The target is a bacterial endonuclease.

Target sequence: MYTVYIIQSEKNARYYIGYTHELENRLKYHNSGATRSTRPYRPWKIVYTEMFRTKKEAWLREHKIKSYKGGEAFKKLLLGGVA

Starting binder sequence: SRDLEELIRIAKEVAVALHKEEEIPPEVLERHIRRMEELVRRLRRQPRSEDVEELLRFVEMMPAVLRGEPVSPLLSEADILSLVEDAIEDIRAQ

The predicted pose of the binder on its target:
């Protein structure tokens, strides 16, 4: 199982979109400061998840969500995930 | 630089193929691994930005990942490939 996730910075409300095989470990990695892109905006919290059986499906979904560029489709996605 | 652009092209091609679960012929894969290792060595001999340094750090993990060797207790194969793509995107966004 592979999880597409969106995390939000508790510091400045910035978003990061990814997918992973082990969500708990991946979140720990983001919050550890090991990645330059997410280090300055720690801590991060999960605001959306979607599960897939294959790496390919999760990767394609991640790219689809990234294509929203934080627009209306992205905002609608997060409302559905929170509801 | 030409070396950076070539590294990005190869690393992205390999990462995308593996995310899509596309088979890479073993001889092609080994050629890519050797070329990436050479390009990393060349780039590390030069001054480089933090963005490029991050790319090199994750690309150096790719040979072990591709051979099925453990590289991190926190990161799977998929995570490392995604981090390579993220690092490429950060460089491209400059």
């Amino acid at each position: 199982m592979y999880t597409v996730y969106i995390i939000q910075s508790e510091k400045n409300a910035r978003y990061y979109i990814g997918y992973t095989h082990e969500l708990e470990n991946r979140l720990k990695y983001h919050n550890s400061g090991a990645t330059r892109s997410t280090r300055p905006y720690r801590p991060w919290k999960i605001v959306y998840t979607e599960m897939f059986r294959t790496k390919k499906e999760a990767w394609l979904r991640e790219h689809k969500i990234k294509s929203y560029k934080g627009g209306e489709a992205f905002k609608k996605l997060l409302l559905g995930g929170v509801a | 630089s030409r070396d950076l652009e070539e590294l990005i092209r190869i690393a992205k091609e390999v990462a995308v193929a593996l995310h899509k679960e596309e088979e890479i012929p073993p001889e092609v894969l080994e050629r890519h691994i050797r070329r990436m290792e050479e390009l990393v060595r060349r780039l590390r001999r030069q001054p480089r930005s933090e963005d490029v340094e991050e790319l090199l750090r994750f690309v150096e993990m790719m040979p072990a990942v591709l051979r099925g060797e453990p590289v991190s207790p926190l990161l799977s194969e998929a995570d490392i490939l995604s981090l390579v793509e993220d690092a490429i995107e950060d460089i491209r966004a400059q």

Nothing here is measured: every structure and every effect on binding is a model's prediction.

Would you rate R57->I, in the binder's third helix, as positive, negative or null for affinity?

Prediction: Most likely negative, and by a wide margin. In the starting design, R57 hydrogen-bonds to the backbone of target A34. An isoleucine side chain cannot make that bond, and the variant cannot be placed reliably on the target, so its contacts are unknown.

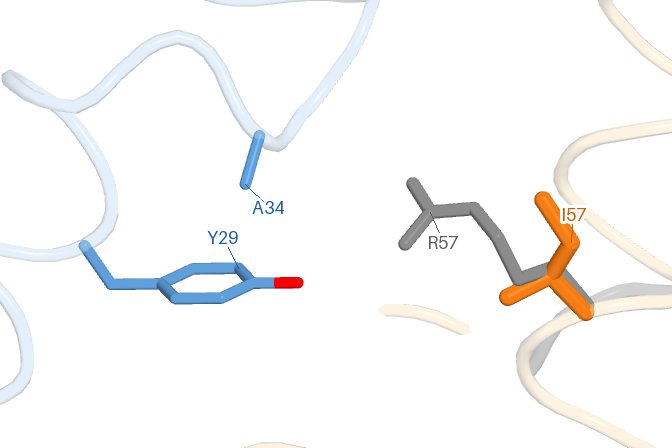
R57->I is laid onto the earlier design's pose near target Y29 and A34, with the old side chain gray, the new one orange and target residues blue. These views use one predicted model apiece and draw its polar contacts as dashes; the description keeps to bonds found in a majority of the models.

Does L83->F, in the binder's fourth helix, improve, impair or maintain binding, by your estimate?

Prediction: It likely impairs binding. Leucine rests against target R26 and Y29, and phenylalanine keeps both while reaching H30 and T35. Touching more of the target does not help here, perhaps because the ring is too bulky.

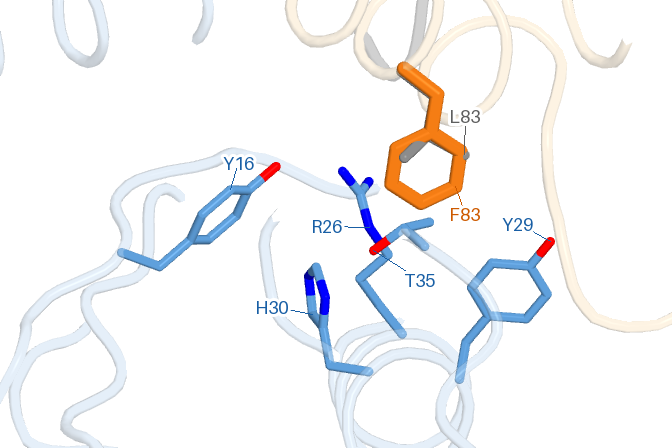
L83->F is shown with target R26, Y29, H30 and T35.

With K20->E, in the binder's first helix, would you classify binding as increased, decreased or unchanged?

Prediction: Decreased. Glutamate keeps lysine's contact with target W59 and adds a salt bridge to target K56. However, binder H19 and E21 lose their hydrogen bonds to the target backbone at K56 and K55, which may cost more than the bridge repays.

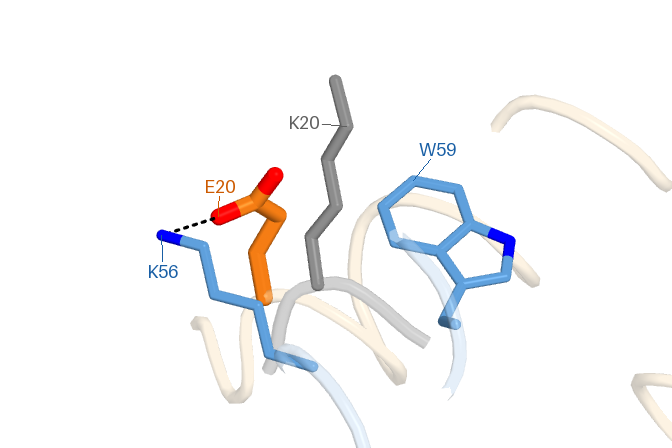
K20->E is shown with target K56 and W59.

Is the R57->A variant a stronger binder?

Prediction: No, it is expected to be weaker. Alanine gives up the hydrogen bond to target A34 and finds no lasting contact in its place. Both replacements tried here fare worse, suggesting that arginine's long, polar side chain is useful.

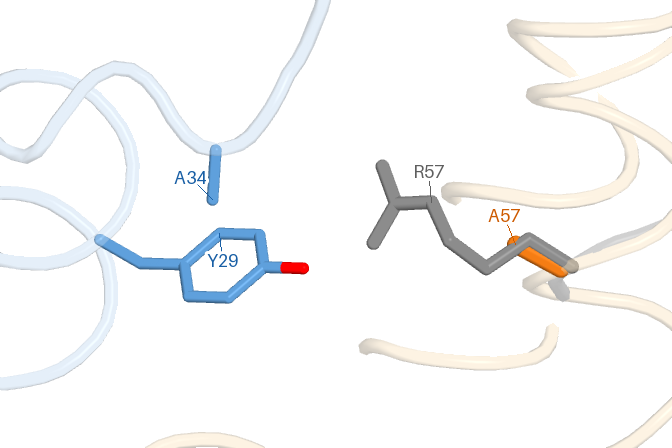
R57->A is shown with target Y29 and A34.

I'm curious: does E54->L, in the binder's third helix, hold the target more firmly than the best design so far?

Prediction: No, less firmly in the model. Leucine still lies against target R36 but cannot accept glutamate's hydrogen bond from its backbone. Binder R57 also loses its bond to target A34, so glutamate may help secure this whole target loop.

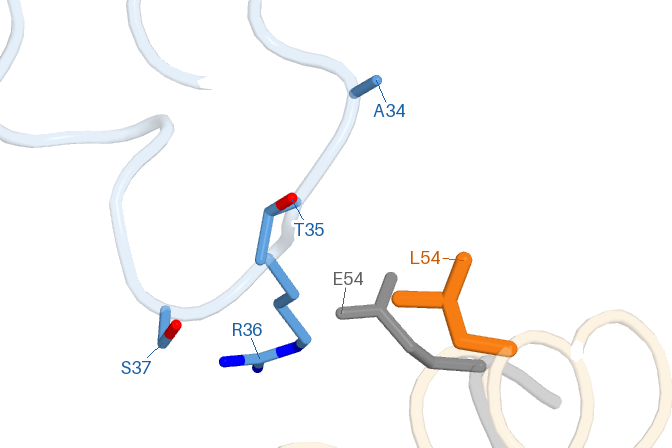
E54->L is shown with target A34, T35, R36 and S37.

Could you tell me whether S82->W, in the binder's fourth helix, is expected to keep, gain or lose binding?

Prediction: It is likely to lose a great deal. Serine only grazes target Y19, and with tryptophan no dependable bound arrangement emerges. There may be no room for so large a ring, though no contacts are available to confirm it.

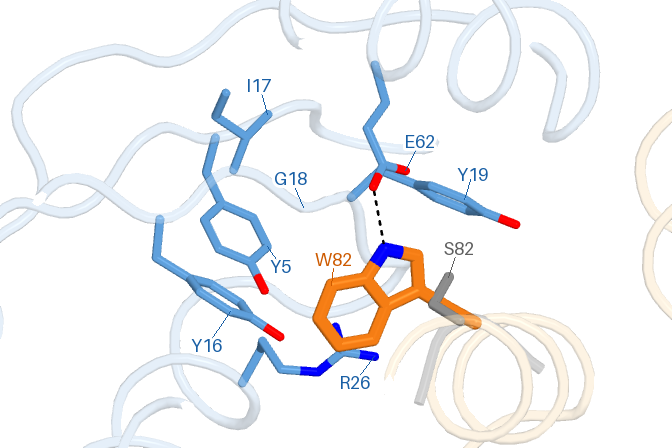
S82->W is shown with target Y16, Y19, R26 and their neighbours.

Would you rate L75->K, in the loop before the binder's fourth helix, as positive, negative or null for affinity?

Prediction: Negative, most likely. Lysine still touches target Y29, as leucine does, but binder L74 loses that ring and binder E21 lets go of target K55. A positive charge may be a poor fit so near target R26.

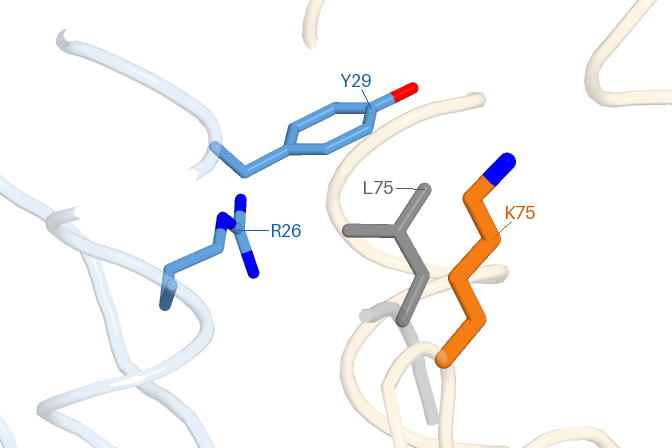
L75->K is shown with target R26 and Y29.

Would you estimate that E21->Y, in the loop after the binder's first helix, improves, impairs or maintains binding?

Prediction: It likely impairs binding. Tyrosine retains the hydrogen bond to the backbone of target K55 and adds contact with K56. Yet the backbone bond between binder H19 and target K56 disappears, as it does with K20->E, hinting that this pairing matters. The starting sequence remains the best design so far.

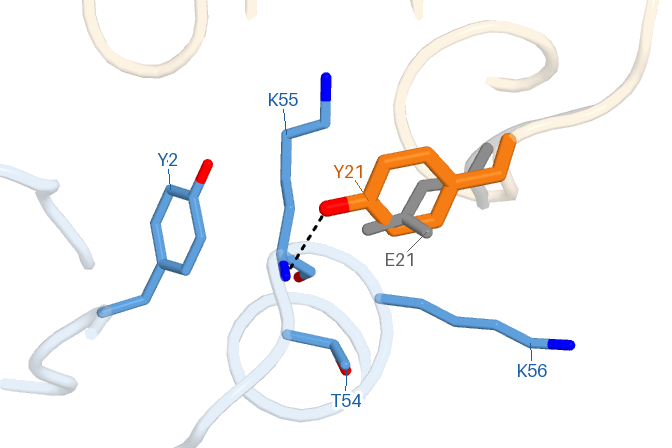
E21->Y is shown with target Y2, T54, K55 and K56.

With L18->A, in the binder's first helix, is binding best classified as increased, decreased or unchanged?

Prediction: Increased, and the substitution is carried forward. Leucine and alanine both merely brush target K55, and the only other change is that binder L74 loses contact with target Y29. The contacts do not explain the gain.

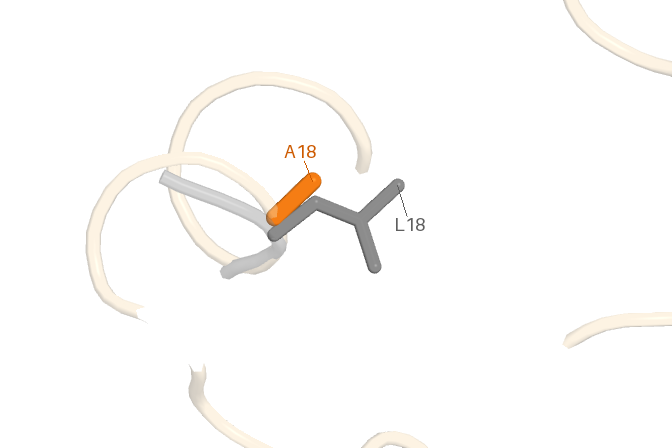
L18->A is shown with no target residue close enough to draw.

Is the variant that adds D90->R, in the fourth helix, a stronger binder?

Prediction: Yes, it is modelled as stronger, and R90 joins A18 in the best design so far. Aspartate scarcely reaches target S37, whereas arginine lies against both R36 and S37, and binder D86 gains a hydrogen bond to S37. These additions apparently outweigh placing a positive charge beside target R36.

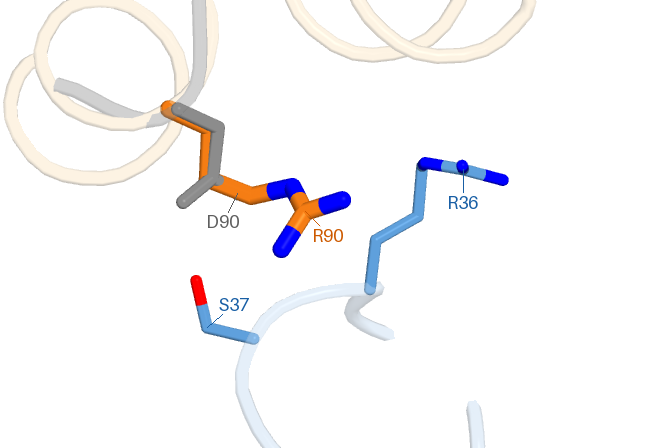
D90->R is shown with target R36 and S37.

I would appreciate your insight: does the binder substitution L75->W leave the target bound more firmly?

Prediction: No, far less firmly in the model. Tryptophan keeps the contact with target Y29, and binder L74 shifts from target N25 to Y29, while binder L83 loses Y29 and binder F58 loses target T35. The large ring seems to disrupt the surrounding fit.

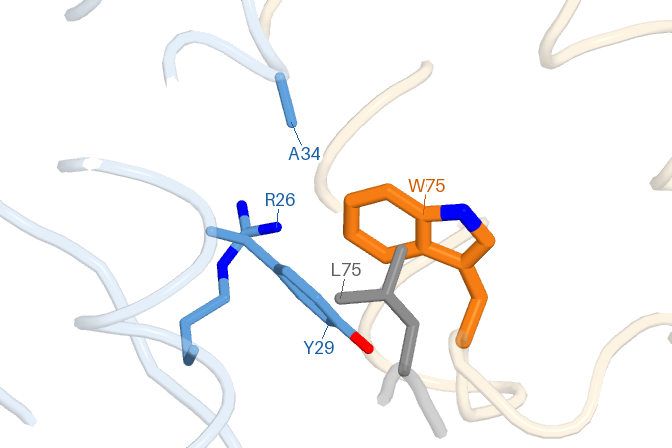
L75->W is shown with target R26, Y29 and A34.

May I ask whether a binder with both H19->Q, in the first helix, and L75->E is expected to keep, gain or lose binding?

Prediction: It is likely to lose heavily. Glutamine reproduces histidine's contacts with target Y19, K56 and W59, whereas glutamate all but leaves target Y29. That points toward position 75, but the two substitutions arrive together, so neither can be blamed alone.

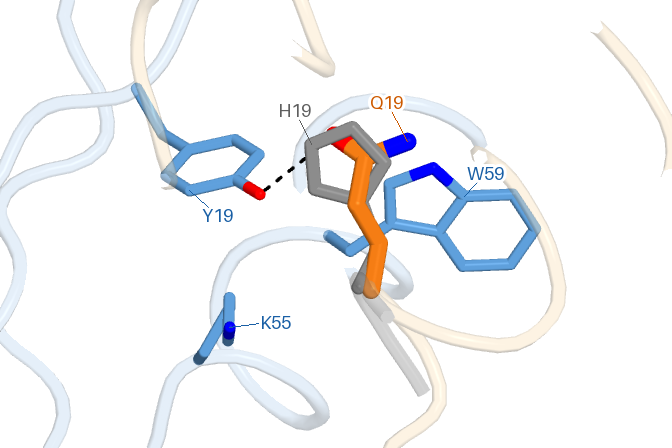
H19->Q is shown with target Y19, K55 and W59.

Would you rate E89->D, in the binder's fourth helix, as positive, negative or null for affinity?

Prediction: Null, most likely. Glutamate makes only glancing contact with target K66, and the shorter aspartate has no steady partner. There seems little to lose, and E89 stays.

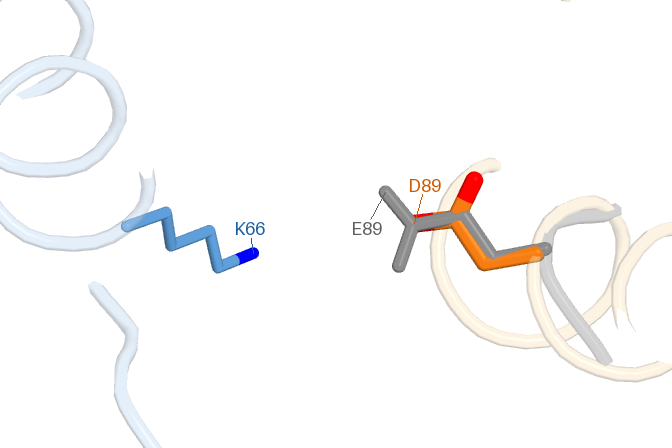
E89->D is shown with target K66.

Would you estimate that the binder substitutions K20->M and R90->H together improve, impair or maintain binding?

Prediction: They likely improve it, and both are carried forward. Methionine extends lysine's contact with target W59 to K56 and L60, a largely nonpolar patch that should suit it. Histidine gives up target S37 but stays against R36, and being mostly neutral it probably eases the repulsion. Binder D86 also trades its bond to target S37 for a salt bridge with target R26. Either substitution, or both, could be responsible.

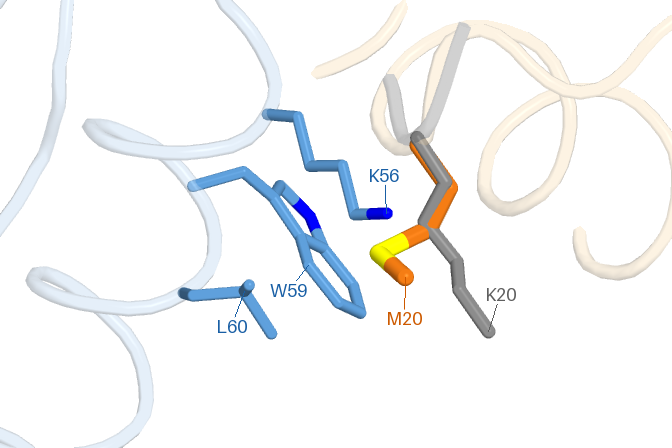
K20->M is shown with target K56, W59 and L60.

With E89->Q in the binder, would you classify binding as increased, decreased or unchanged?

Prediction: Essentially unchanged, so E89 is again retained. Glutamine drops the faint contact with target K66. Neither shortening nor neutralizing this side chain has much effect, which suggests it contributes little.

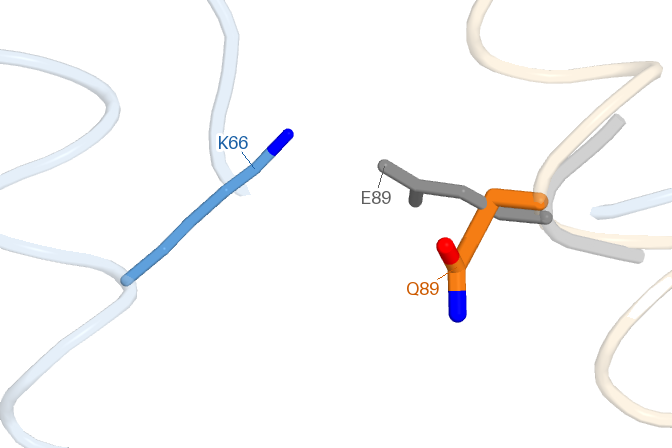
E89->Q is shown with target K66.

Is the variant combining L75->M and L83->F a stronger binder?

Prediction: No, it is computed to be weaker. Methionine stays on target Y29, and phenylalanine adds target T35 to R26 and Y29. Meanwhile binder L74 loses target N25, and binder D86 loses its bridge to R26. L83->F is unfavorable alone in the starting design and may be the cause again, but methionine's share is unknown.

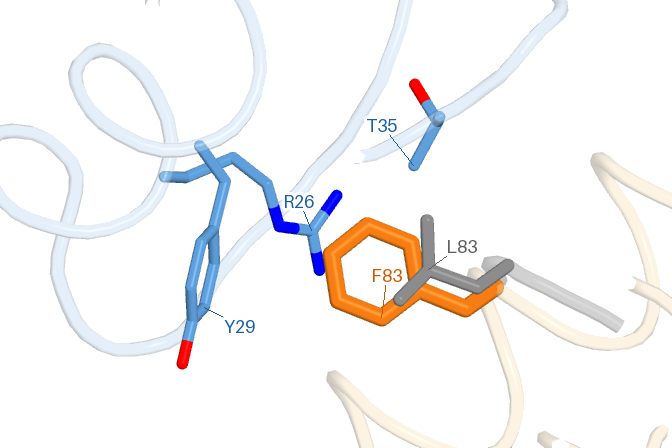
L83->F is shown with target R26, Y29 and T35.

I'm curious: does L83->D in the binder hold the target more firmly than the best design so far?

Prediction: Yes, more firmly in the model, and it is kept. Leucine simply rests on target R26 and Y29. Aspartate forms a salt bridge with R26 and a hydrogen bond with Y29, while binder D86 moves from target R26 back to S37. Set beside phenylalanine, this suggests the site rewards matching charge and polarity over bulk.

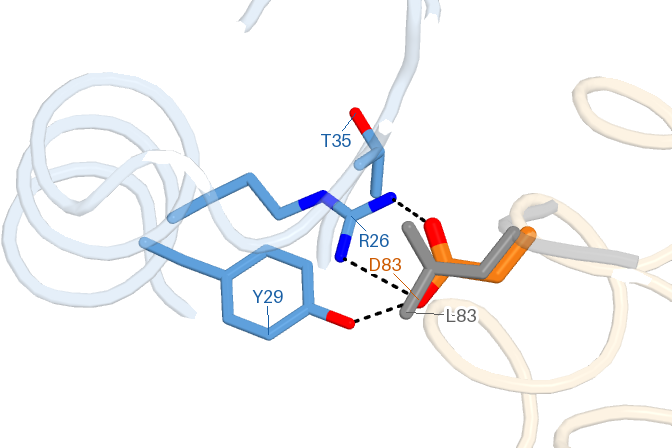
L83->D is shown with target R26, Y29 and T35.

The best design overall carries L18->A, K20->M, L83->D and D90->H, the last by way of arginine. It is predicted to bind far better than the starting design, with a confidently modelled interface.

Final binder sequence: SRDLEELIRIAKEVAVAAHMEEEIPPEVLERHIRRMEELVRRLRRQPRSEDVEELLRFVEMMPAVLRGEPVSPLLSEADILSDVEDAIEHIRAQ

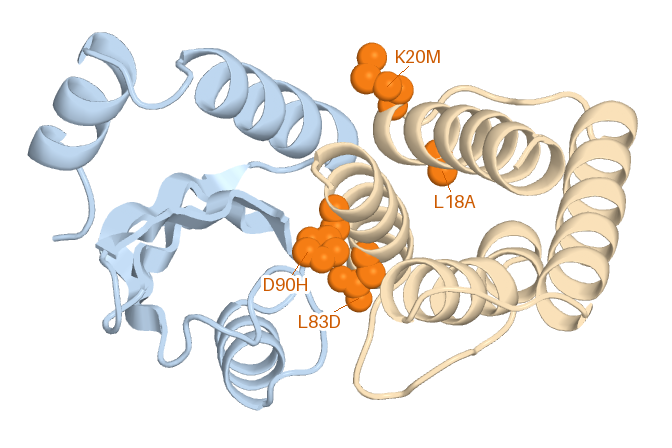
The final complex is shown with the target pale blue, the binder pale orange and the side chains that differ from the start as orange spheres.

The predictions favor a binder that meets this target's basic residues with well-placed acids. Binder D79 and D83 pair with target R26, binder E50 and D51 with target R36, and binder E77 with target K55. Around target W59 they favor nonpolar contact from binder V16 and M20, with binder H19 also reaching target Y19. Leucine is preferred at binder position 75, against target Y29, and alanine at 18, for reasons the contacts leave open. At 90, a side chain that lies against target R36 does better than aspartate, while 89 tolerates conservative changes.

Hydrogen bonds to the target backbone also appear worth protecting: those from binder H19, E21 and E54, and, at least in the starting design, R57. The predictions disfavor large aromatic side chains at binder positions 21, 75, 82 and 83, charge at 75, and an acid at 20, where a new salt bridge comes at the expense of backbone bonds.